# Side-chain replacements in a nanobody modelled against a Bacteroidales anti-sigma factor antagonist

Target, an anti-sigma factor antagonist from Bacteroidales: MEKYEIHSVGSVLDSNTSGDEQAKIVALIEQGHSVALDLSGCSYVSSAGLRVMLYAFKLAKAKSRDVCLVGVSQEVKDVMHMTGFDKFFRFYQTLDELSQP

Starting nanobody (VHH): QVQLQESGGGLVQAGGSLRLSCTTSGFLSDNTIISWFRQAPGEEREFVGAIDVEGGSTDYADSVEGRFTISRDNAKNTFYLQMNSLKTEDTAVYYCARLNLLGSSSSIWDIYDVWGQGTQVTVSS

Folding the sequences together gives this model.
């Protein structure tokens, strides 16, 4: 059973916010955690934000860990599907799905 | 500086196999993902699969999972798309594209910053 540290993303993940978010997410992965990115409060993700998520995924995978996405809006999912980004991640609708035994 | 060139397309009967090549020129860092896309006439480009240059791990669209395999020949700077059990709905122009994880861009499609010219695959019934 994969145990995730939860990191809630703010309302926007773009070129202005992505550097700070990357630093926080990377720190969790460097500590040996798998990370659940909670995007339920996030209304917008730019290409810079998508790069952060993919970078974090790749870093976690190198440590035999995972990055999953929670609460991603349909608009963001559609863009990720068109570019193939959705294939890198596991998606959950709610945080409750992560606490399943 | 980096250029991609697809080859190996052609006509094949349903149930058959075909191997596409994506030859790279220039440097590919470990922060690179090579992805395959396809586009049928009148449709948008559709993701097929990807390979992470670091470590060689792959992911595929549901429509091709179990039938298509991506691999790399490091000695020749070449990536392959092995397509087995081909169906008529696999008919499309196939493209390879590069994503640099440490690059930047202003739009989502610009995240793939290098594209090949495409190679036609036609699957007859």
């Amino acid at each position: 059973m994969e145990k995730y540290e939860i990191h809630s993303v703010g309302s926007v993940l773009d070129s202005n916010t992505s550097g700070d978010e990357q630093a926080k997410i990377v720190a969790l992965i460097e500590q040996g955690h798998s990370v659940a990115l909670d995007l339920s409060g996030c209304s917008y993700v730019s290409s810079a934000g998508l790069r952060v998520m993919l970078y974090a995924f790749k870093l976690a995978k190198a440590k035999s860990r995972d990055v999953c996405l929670v609460g991603v809006s349909q608009e963001v999912k559609d863009v990720m599907h068109m570019t193939g980004f959705d294939k890198f991640f596991r998606f959950y609708q709610t945080l409750d799905e992560l606490s399943q035994p | 500086q980096v250029q991609l060139q697809e080859s190996g397309g052609g006509l094949v009967q349903a149930g058959g196999s075909l191997r596409l090549s994506c030859t790279t020129s220039g440097f590919l860092s470990d922060n690179t993902i090579i992805s395959w896309f396809r586009q049928a006439p009148g449709e948008e480009r559709e993701f097929v699969g990807a390979i992470d240059v670091e470590g060689g791990s792959t992911d595929y669209a549901d429509s091709v999972e179990g039938r298509f395999t991506i691999s790399r020949d490091n000695a020749k700077n070449t990536f392959y798309l092995q397509m087995n059990s081909l169906k008529t709905e696999d008919t499309a122009v196939y493209y390879c594209a590069r994503l640099n994880l440490l690059g930047s861009s202003s739009s989502i499609w610009d995240i793939y910053d290098v594209w090949g010219q495409g190679t036609q695959v036609t699957v007859s019934s």

The site was largely helical. Its nonpolar residues included Leu50, Leu54, Val79, Met82, Phe85 and Phe88, alongside the polar Ser47 and the basic Arg51, Lys58, Lys61 and Lys87. Numbering is sequential along each chain, rather than by an antibody scheme. Nothing was assayed; all structures and effects on binding were computed predictions.

## CDR3 and CDR1 along the target's Ser47–Lys58 helix

In the first trial, G103S/S104T left predicted affinity about where it was in the starting design. Binder residue 103 hydrogen-bonded to target Arg51 through its backbone as either glycine or serine, and residue 104 only grazed that arginine in both forms. Hydrogen bonds from binder Asn100 and the Ser105 side chain were lost without evident cost. The starting design remained the running best.

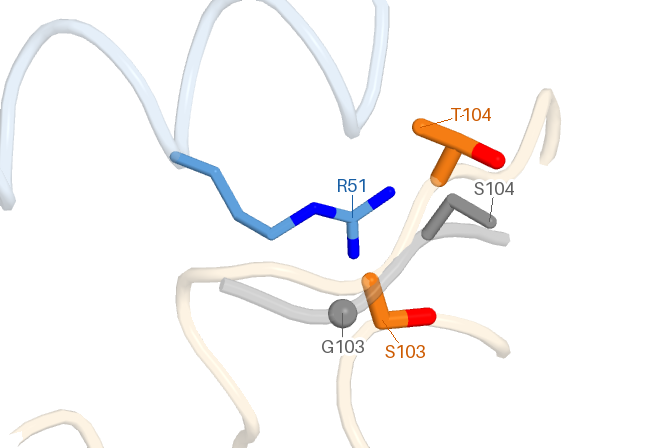
G103S/S104T beside target Arg51, with old side chains in gray, new ones in orange and the target in blue. Dashes in these pictures mark polar contacts in a single prediction; the discussion ignores those that don't recur across predictions.

I108M/I111S brought a predicted loss of affinity. Binder Ile108 had rested against target Ser47, Leu50, Val79 and Thr83, and binder Ile111 against target Arg51 and Phe85. Neither new residue could be placed reliably, so a loss of nonpolar packing was only an inference.

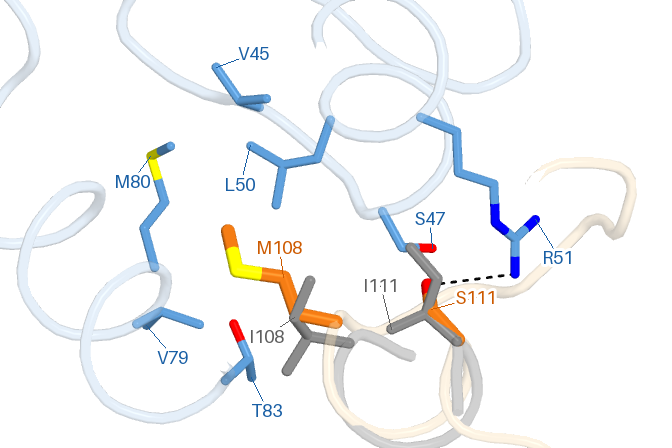
I108M/I111S among target Ser47, Leu50, Arg51, Val79 and Thr83.

With T32W/S105Y/S106T, the nanobody was predicted to bind more loosely. Binder Ser105 had hydrogen-bonded to target Ser47 through both backbone and side chain, whereas binder Thr32 and Ser106 had been marginal. The new positions were uncertain. The large rings may have been hard to accommodate, but no single replacement could be blamed.

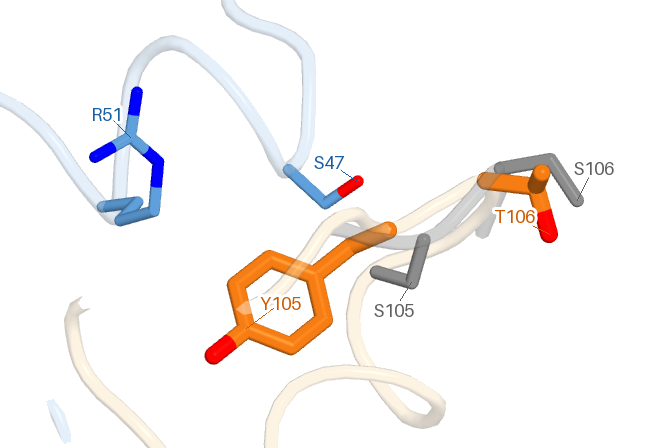
S105Y/S106T near target Ser47 and Arg51.

For N31L/A50V, computed binding was higher, and this variant became the running best. Before and after, binder residue 31 only brushed target Lys58, and binder residue 50 only brushed target Phe88. Binder Asp52 also stopped packing against that lysine. Both replacements added nonpolar surface, but the contacts did not explain the gain.

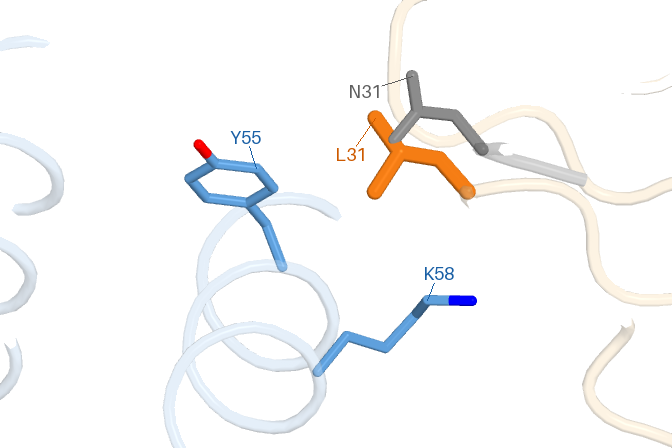
N31L near target Tyr55 and Lys58.

L31E/D110W weakened predicted affinity and was discarded. Despite its complementary charge, binder Glu31 formed no salt bridge with target Lys58 and stayed as peripheral as the leucine. Binder Asp110 had lightly touched target Arg51, while the tryptophan found no lasting partner. Such faint contacts left the cause unclear.

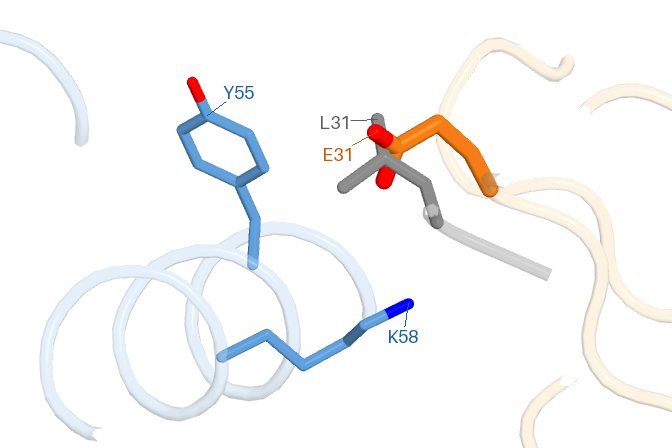
L31E near target Tyr55 and Lys58.

S105G/S107R registered as a predicted affinity gain and was carried forward. Binder Gly105 gave up the serine's side-chain hydrogen bond to target Ser47 but kept the backbone one. Binder residue 107, formerly marginal, added its own backbone bond to the same serine. Elsewhere, binder Leu31 gained packing against target Lys58, and binder Ile108 lost it against target Thr83. The pair may have let the loop present its backbone more favorably.

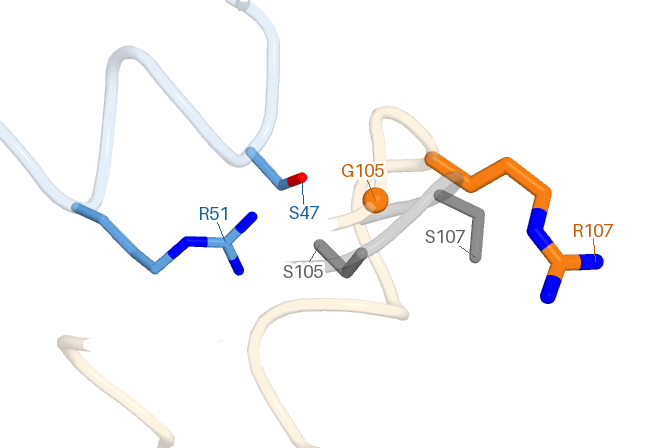
S105G/S107R beside target Ser47 and Arg51.

## CDR3 and the target's nonpolar surface

The G55D/I111V variant was expected to bind much like the running best and was not retained. Binder Asp55 formed a salt bridge with target Lys61, where glycine had made no stable contact. Binder Val111 kept the isoleucine's packing against target Leu50, Arg51 and Phe85 and added Ser47. Binder Leu31 lost its packing against target Lys58, so gains and losses may have cancelled.

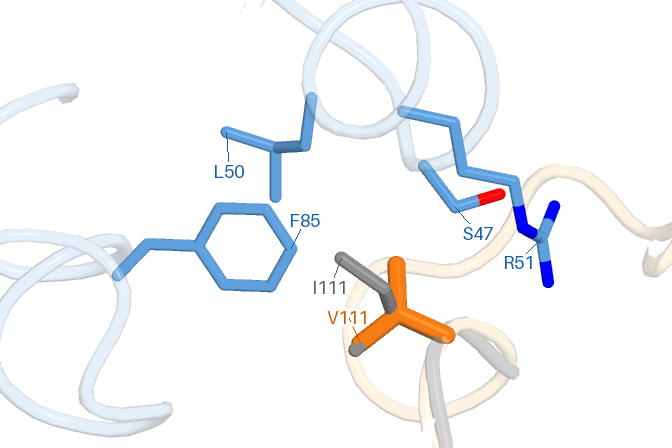
I111V among target Ser47, Leu50, Arg51 and Phe85.

For L101W/L102Y, modelled binding was lower. Binder Leu101 had lain against target Leu54 and Lys58, whereas tryptophan lay against Tyr55 and Lys58. Binder residue 102 stayed at the fringe of target Arg51. The bulky indole perhaps fitted less well beside target Leu54, and renewed contact between binder Ile108 and target Thr83 did not compensate.

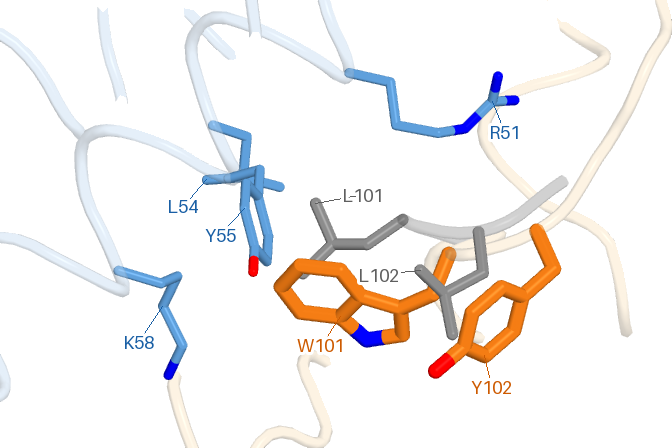
L101W/L102Y with target Arg51, Leu54, Tyr55 and Lys58.

L99V/S104G/D110G reduced predicted affinity. Shortening binder Leu99 preserved contact with target Phe85 but forfeited Leu54. A backbone hydrogen bond to target Arg51 disappeared at binder position 104 and appeared at 110, and binder Asp30 gained one to target Lys58. Reduced packing or the added flexibility of two glycines could have accounted for the decline.

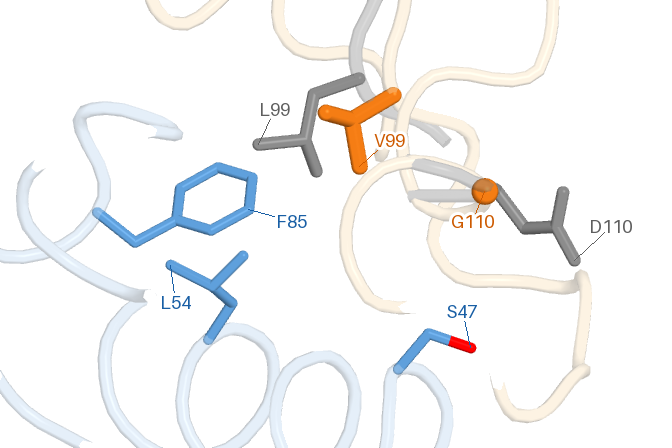
L99V/D110G with target Ser47, Leu54 and Phe85.

I108Q/D110Y produced a large predicted loss of affinity. Binder Ile108 had packed against target Ser46 and Val79, but glutamine merely skimmed Val79 and Thr83. Binder Tyr110 lacked even the aspartate's faint contacts. Binder Phe37, Leu99 and Trp109 also lost packing against target Thr83, Leu54 and Met82, respectively, suggesting that a polar residue at 108 may have unsettled the wider nonpolar interface.

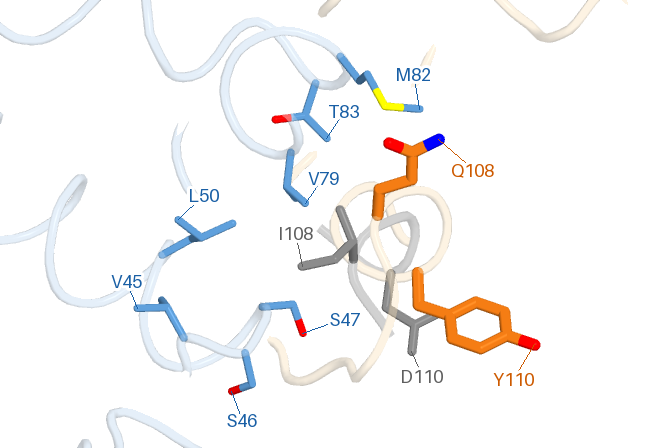
I108Q/D110Y with target Ser46, Ser47, Val79, Met82 and Thr83.

## CDR1, CDR2 and the target's lysines

With T32D/I33M/G55D, the nanobody was predicted to bind more tightly, and all three replacements entered the running best. Binder residue 32 still had no steady partner. Binder Met33 retained packing against target Leu54 and Phe88 and also reached Lys58, while binder Asp55 again paired with target Lys61. Binder Leu31 shifted from target Lys58 to Tyr55, and binder Asp30 gained a backbone bond to the lysine. Since G55D had also appeared in a neutral trial, its salt bridge could not be given sole credit.

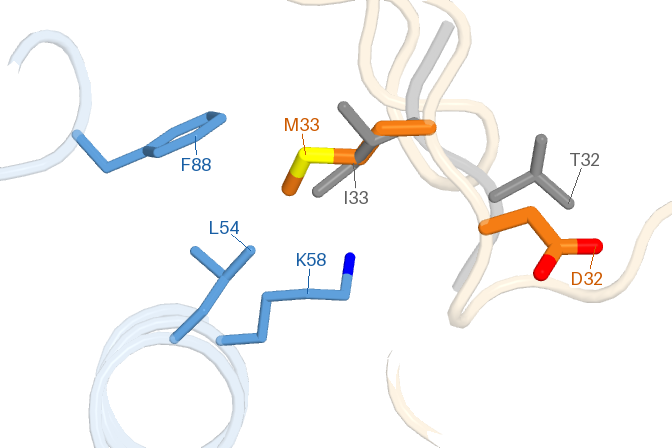
T32D/I33M with target Leu54, Lys58 and Phe88.

For D30Y/E54K, computed binding was roughly steady, and the running best stood. Binder Tyr30 lost the aspartate's backbone hydrogen bond to target Lys58, and binder Lys54 lost the glutamate's salt bridge to it. These contacts appeared dispensable, perhaps because water competes well for exposed polar groups.

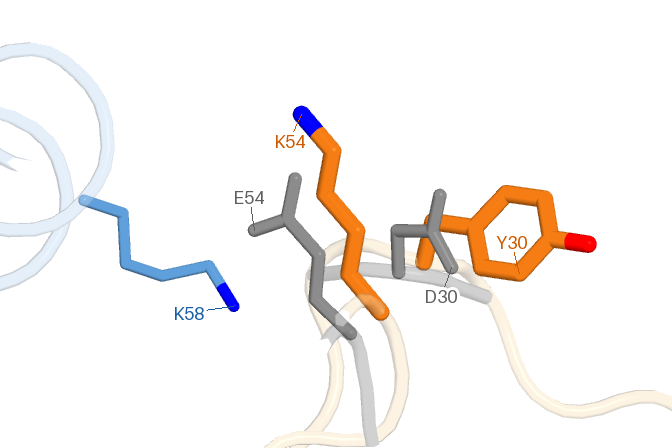
D30Y/E54K near target Lys58.

## Target Ser47, Arg51 and the adjoining nonpolar patches

L31N/G105S, which restored two starting residues, lowered predicted affinity. Binder Leu31 had packed against target Tyr55, which asparagine only grazed. Binder Ser105 kept the glycine's backbone hydrogen bonds to target Ser47 and Arg51. The lost packing was the visible difference, although a conformational preference for glycine could also have contributed.

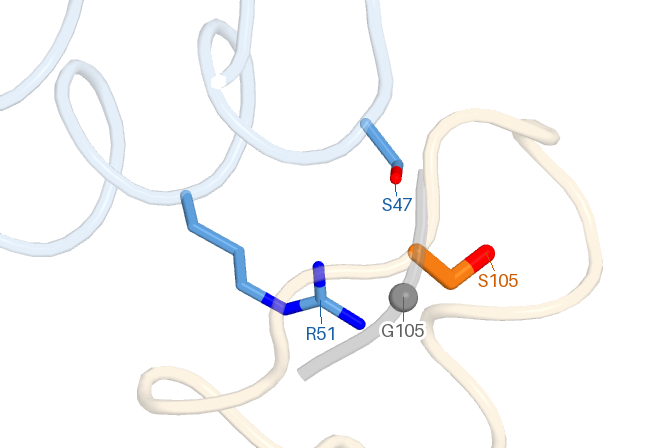
G105S beside target Ser47 and Arg51.

S57E/I111E came with a steep drop in modelled affinity. Binder Glu57 turned a hydrogen bond with target Lys61 into a salt bridge. Binder Glu111 formed another with target Arg51 and hydrogen-bonded to Ser47, but no longer packed against Leu50. Binder Met33 and Leu99 lost packing against target Leu54, and binder Ser106 lost a backbone bond to target Ser47. The cost of placing a carboxylate against nonpolar surface plausibly outweighed the new ion pairs.

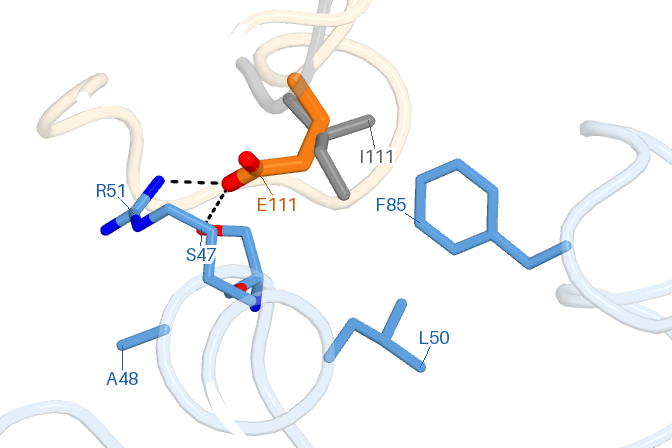
I111E among target Ser47, Ala48, Leu50, Arg51 and Phe85.

The G105T/W109L variant was expected to hold the target more loosely. Binder Thr105 kept the backbone hydrogen bond to target Arg51 but lost that to Ser47. Binder Trp109 had covered target Met82 and Thr83, whereas the smaller leucine made no persistent contact. Either loss could have mattered.

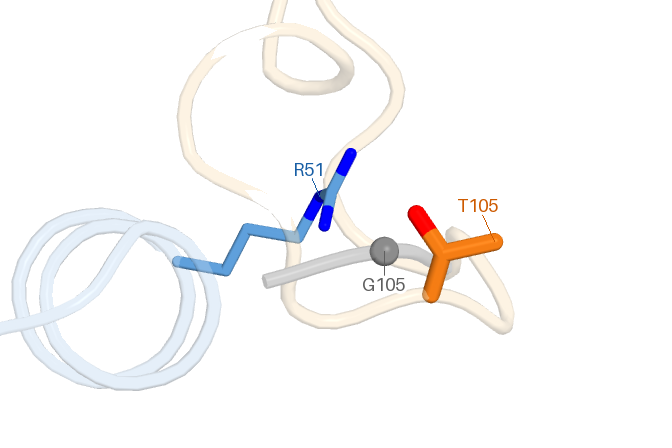
G105T beside target Arg51.

For N100Q/G105N, predicted binding was much lower. Both binder positions kept their backbone hydrogen bonds, and Asn105 added a side-chain bond to target Arg51. Packing against target Tyr55 passed from binder Leu31 to Leu101. These contacts did not explain so large a decline, although it was consistent with a preference for glycine at 105.

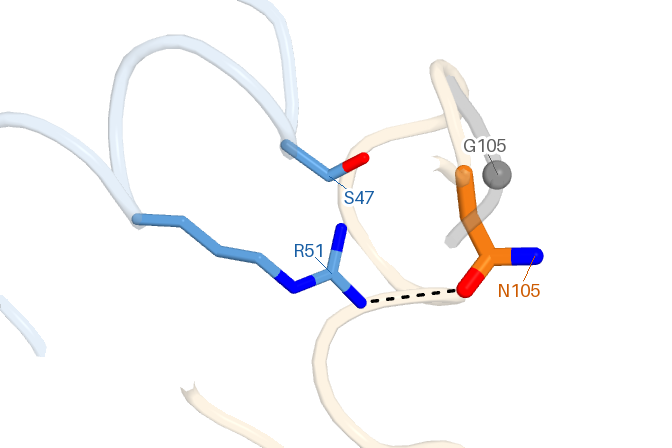
G105N beside target Ser47 and Arg51.

V50A/I111V improved predicted affinity and became the running best. Binder Ala50 still packed against target Phe88, now joined by binder Asp59 and Leu99. Binder Val111 kept target Leu50 and Phe85 while exchanging Arg51 for Ser47. Binder Asp52 gained a salt bridge to target Lys61, although binder Met33 and Tyr60 lost contacts with target Lys58 and Lys87, respectively. The smaller side chains may have let neighbors settle closer, but neither was tested alone.

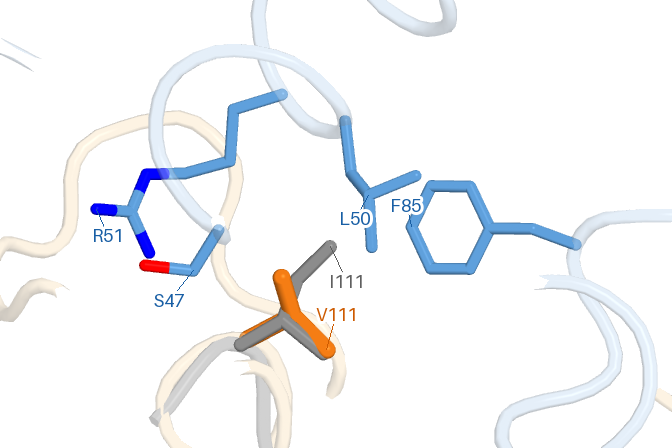
I111V among target Ser47, Leu50, Arg51 and Phe85.

D52S/L101F led to a large computed loss of affinity. Binder Asp52 had formed salt bridges with target Lys58 and Lys61, while serine offered only a hydrogen bond to Lys58. Binder Phe101 kept target Leu54, Tyr55 and Lys58 but lost Arg51. Binder Met33 and Ala50 also lost packing against target Leu54 and Phe88, respectively. Both the missing charge and crowding by the ring were plausible causes.

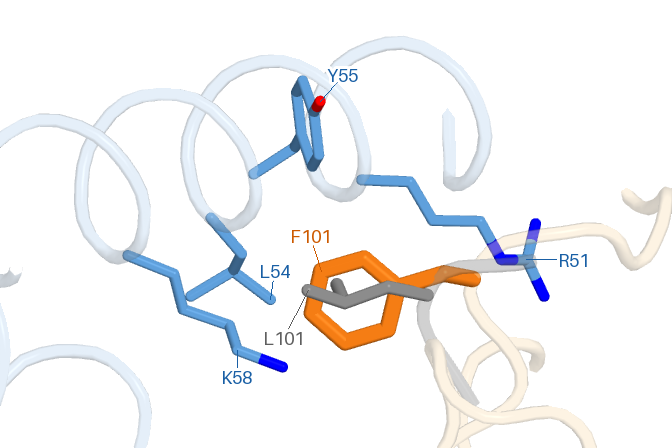
L101F with target Arg51, Leu54, Tyr55 and Lys58.

## The interface as a whole

The best design overall carried N31L/T32D/I33M/G55D/S105G/S107R/I111V, with position 50 returned to alanine. Its interface was modelled with confidence, and it was predicted to bind far better than the starting nanobody.

Final sequence: QVQLQESGGGLVQAGGSLRLSCTTSGFLSDLDMISWFRQAPGEEREFVGAIDVEDGSTDYADSVEGRFTISRDNAKNTFYLQMNSLKTEDTAVYYCARLNLLGSGSRIWDVYDVWGQGTQVTVSS

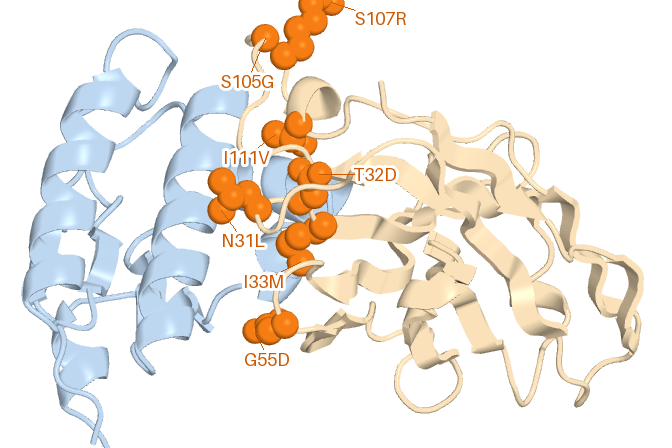
The final complex, with the target in pale blue, the binder in pale orange and side chains that differ from the start as orange spheres.

The predictions favored a nonpolar center. Binder Met33, Leu99, Leu101, Ile108 and Val111 covered target Leu50, Leu54, Val79, Phe85 and Phe88, with binder Trp109 over target Met82 and Thr83, and binder Leu31 against target Tyr55. Around this center, they favored CDR3 backbone hydrogen bonds to target Ser47 and Arg51, with glycine at binder position 105, and acidic binder residues at 52 and 55 facing target Lys58 and Lys61.

Because replacements were always combined, preferences at single positions remained inferences. The predictions argued against polar or charged side chains at binder positions 108 and 111, aromatic rings at 101, smaller residues at 99 and 109, anything larger than glycine at 105, and removal of the charge at 52. Added salt bridges did not rescue predicted binding when nonpolar packing at the center was lost.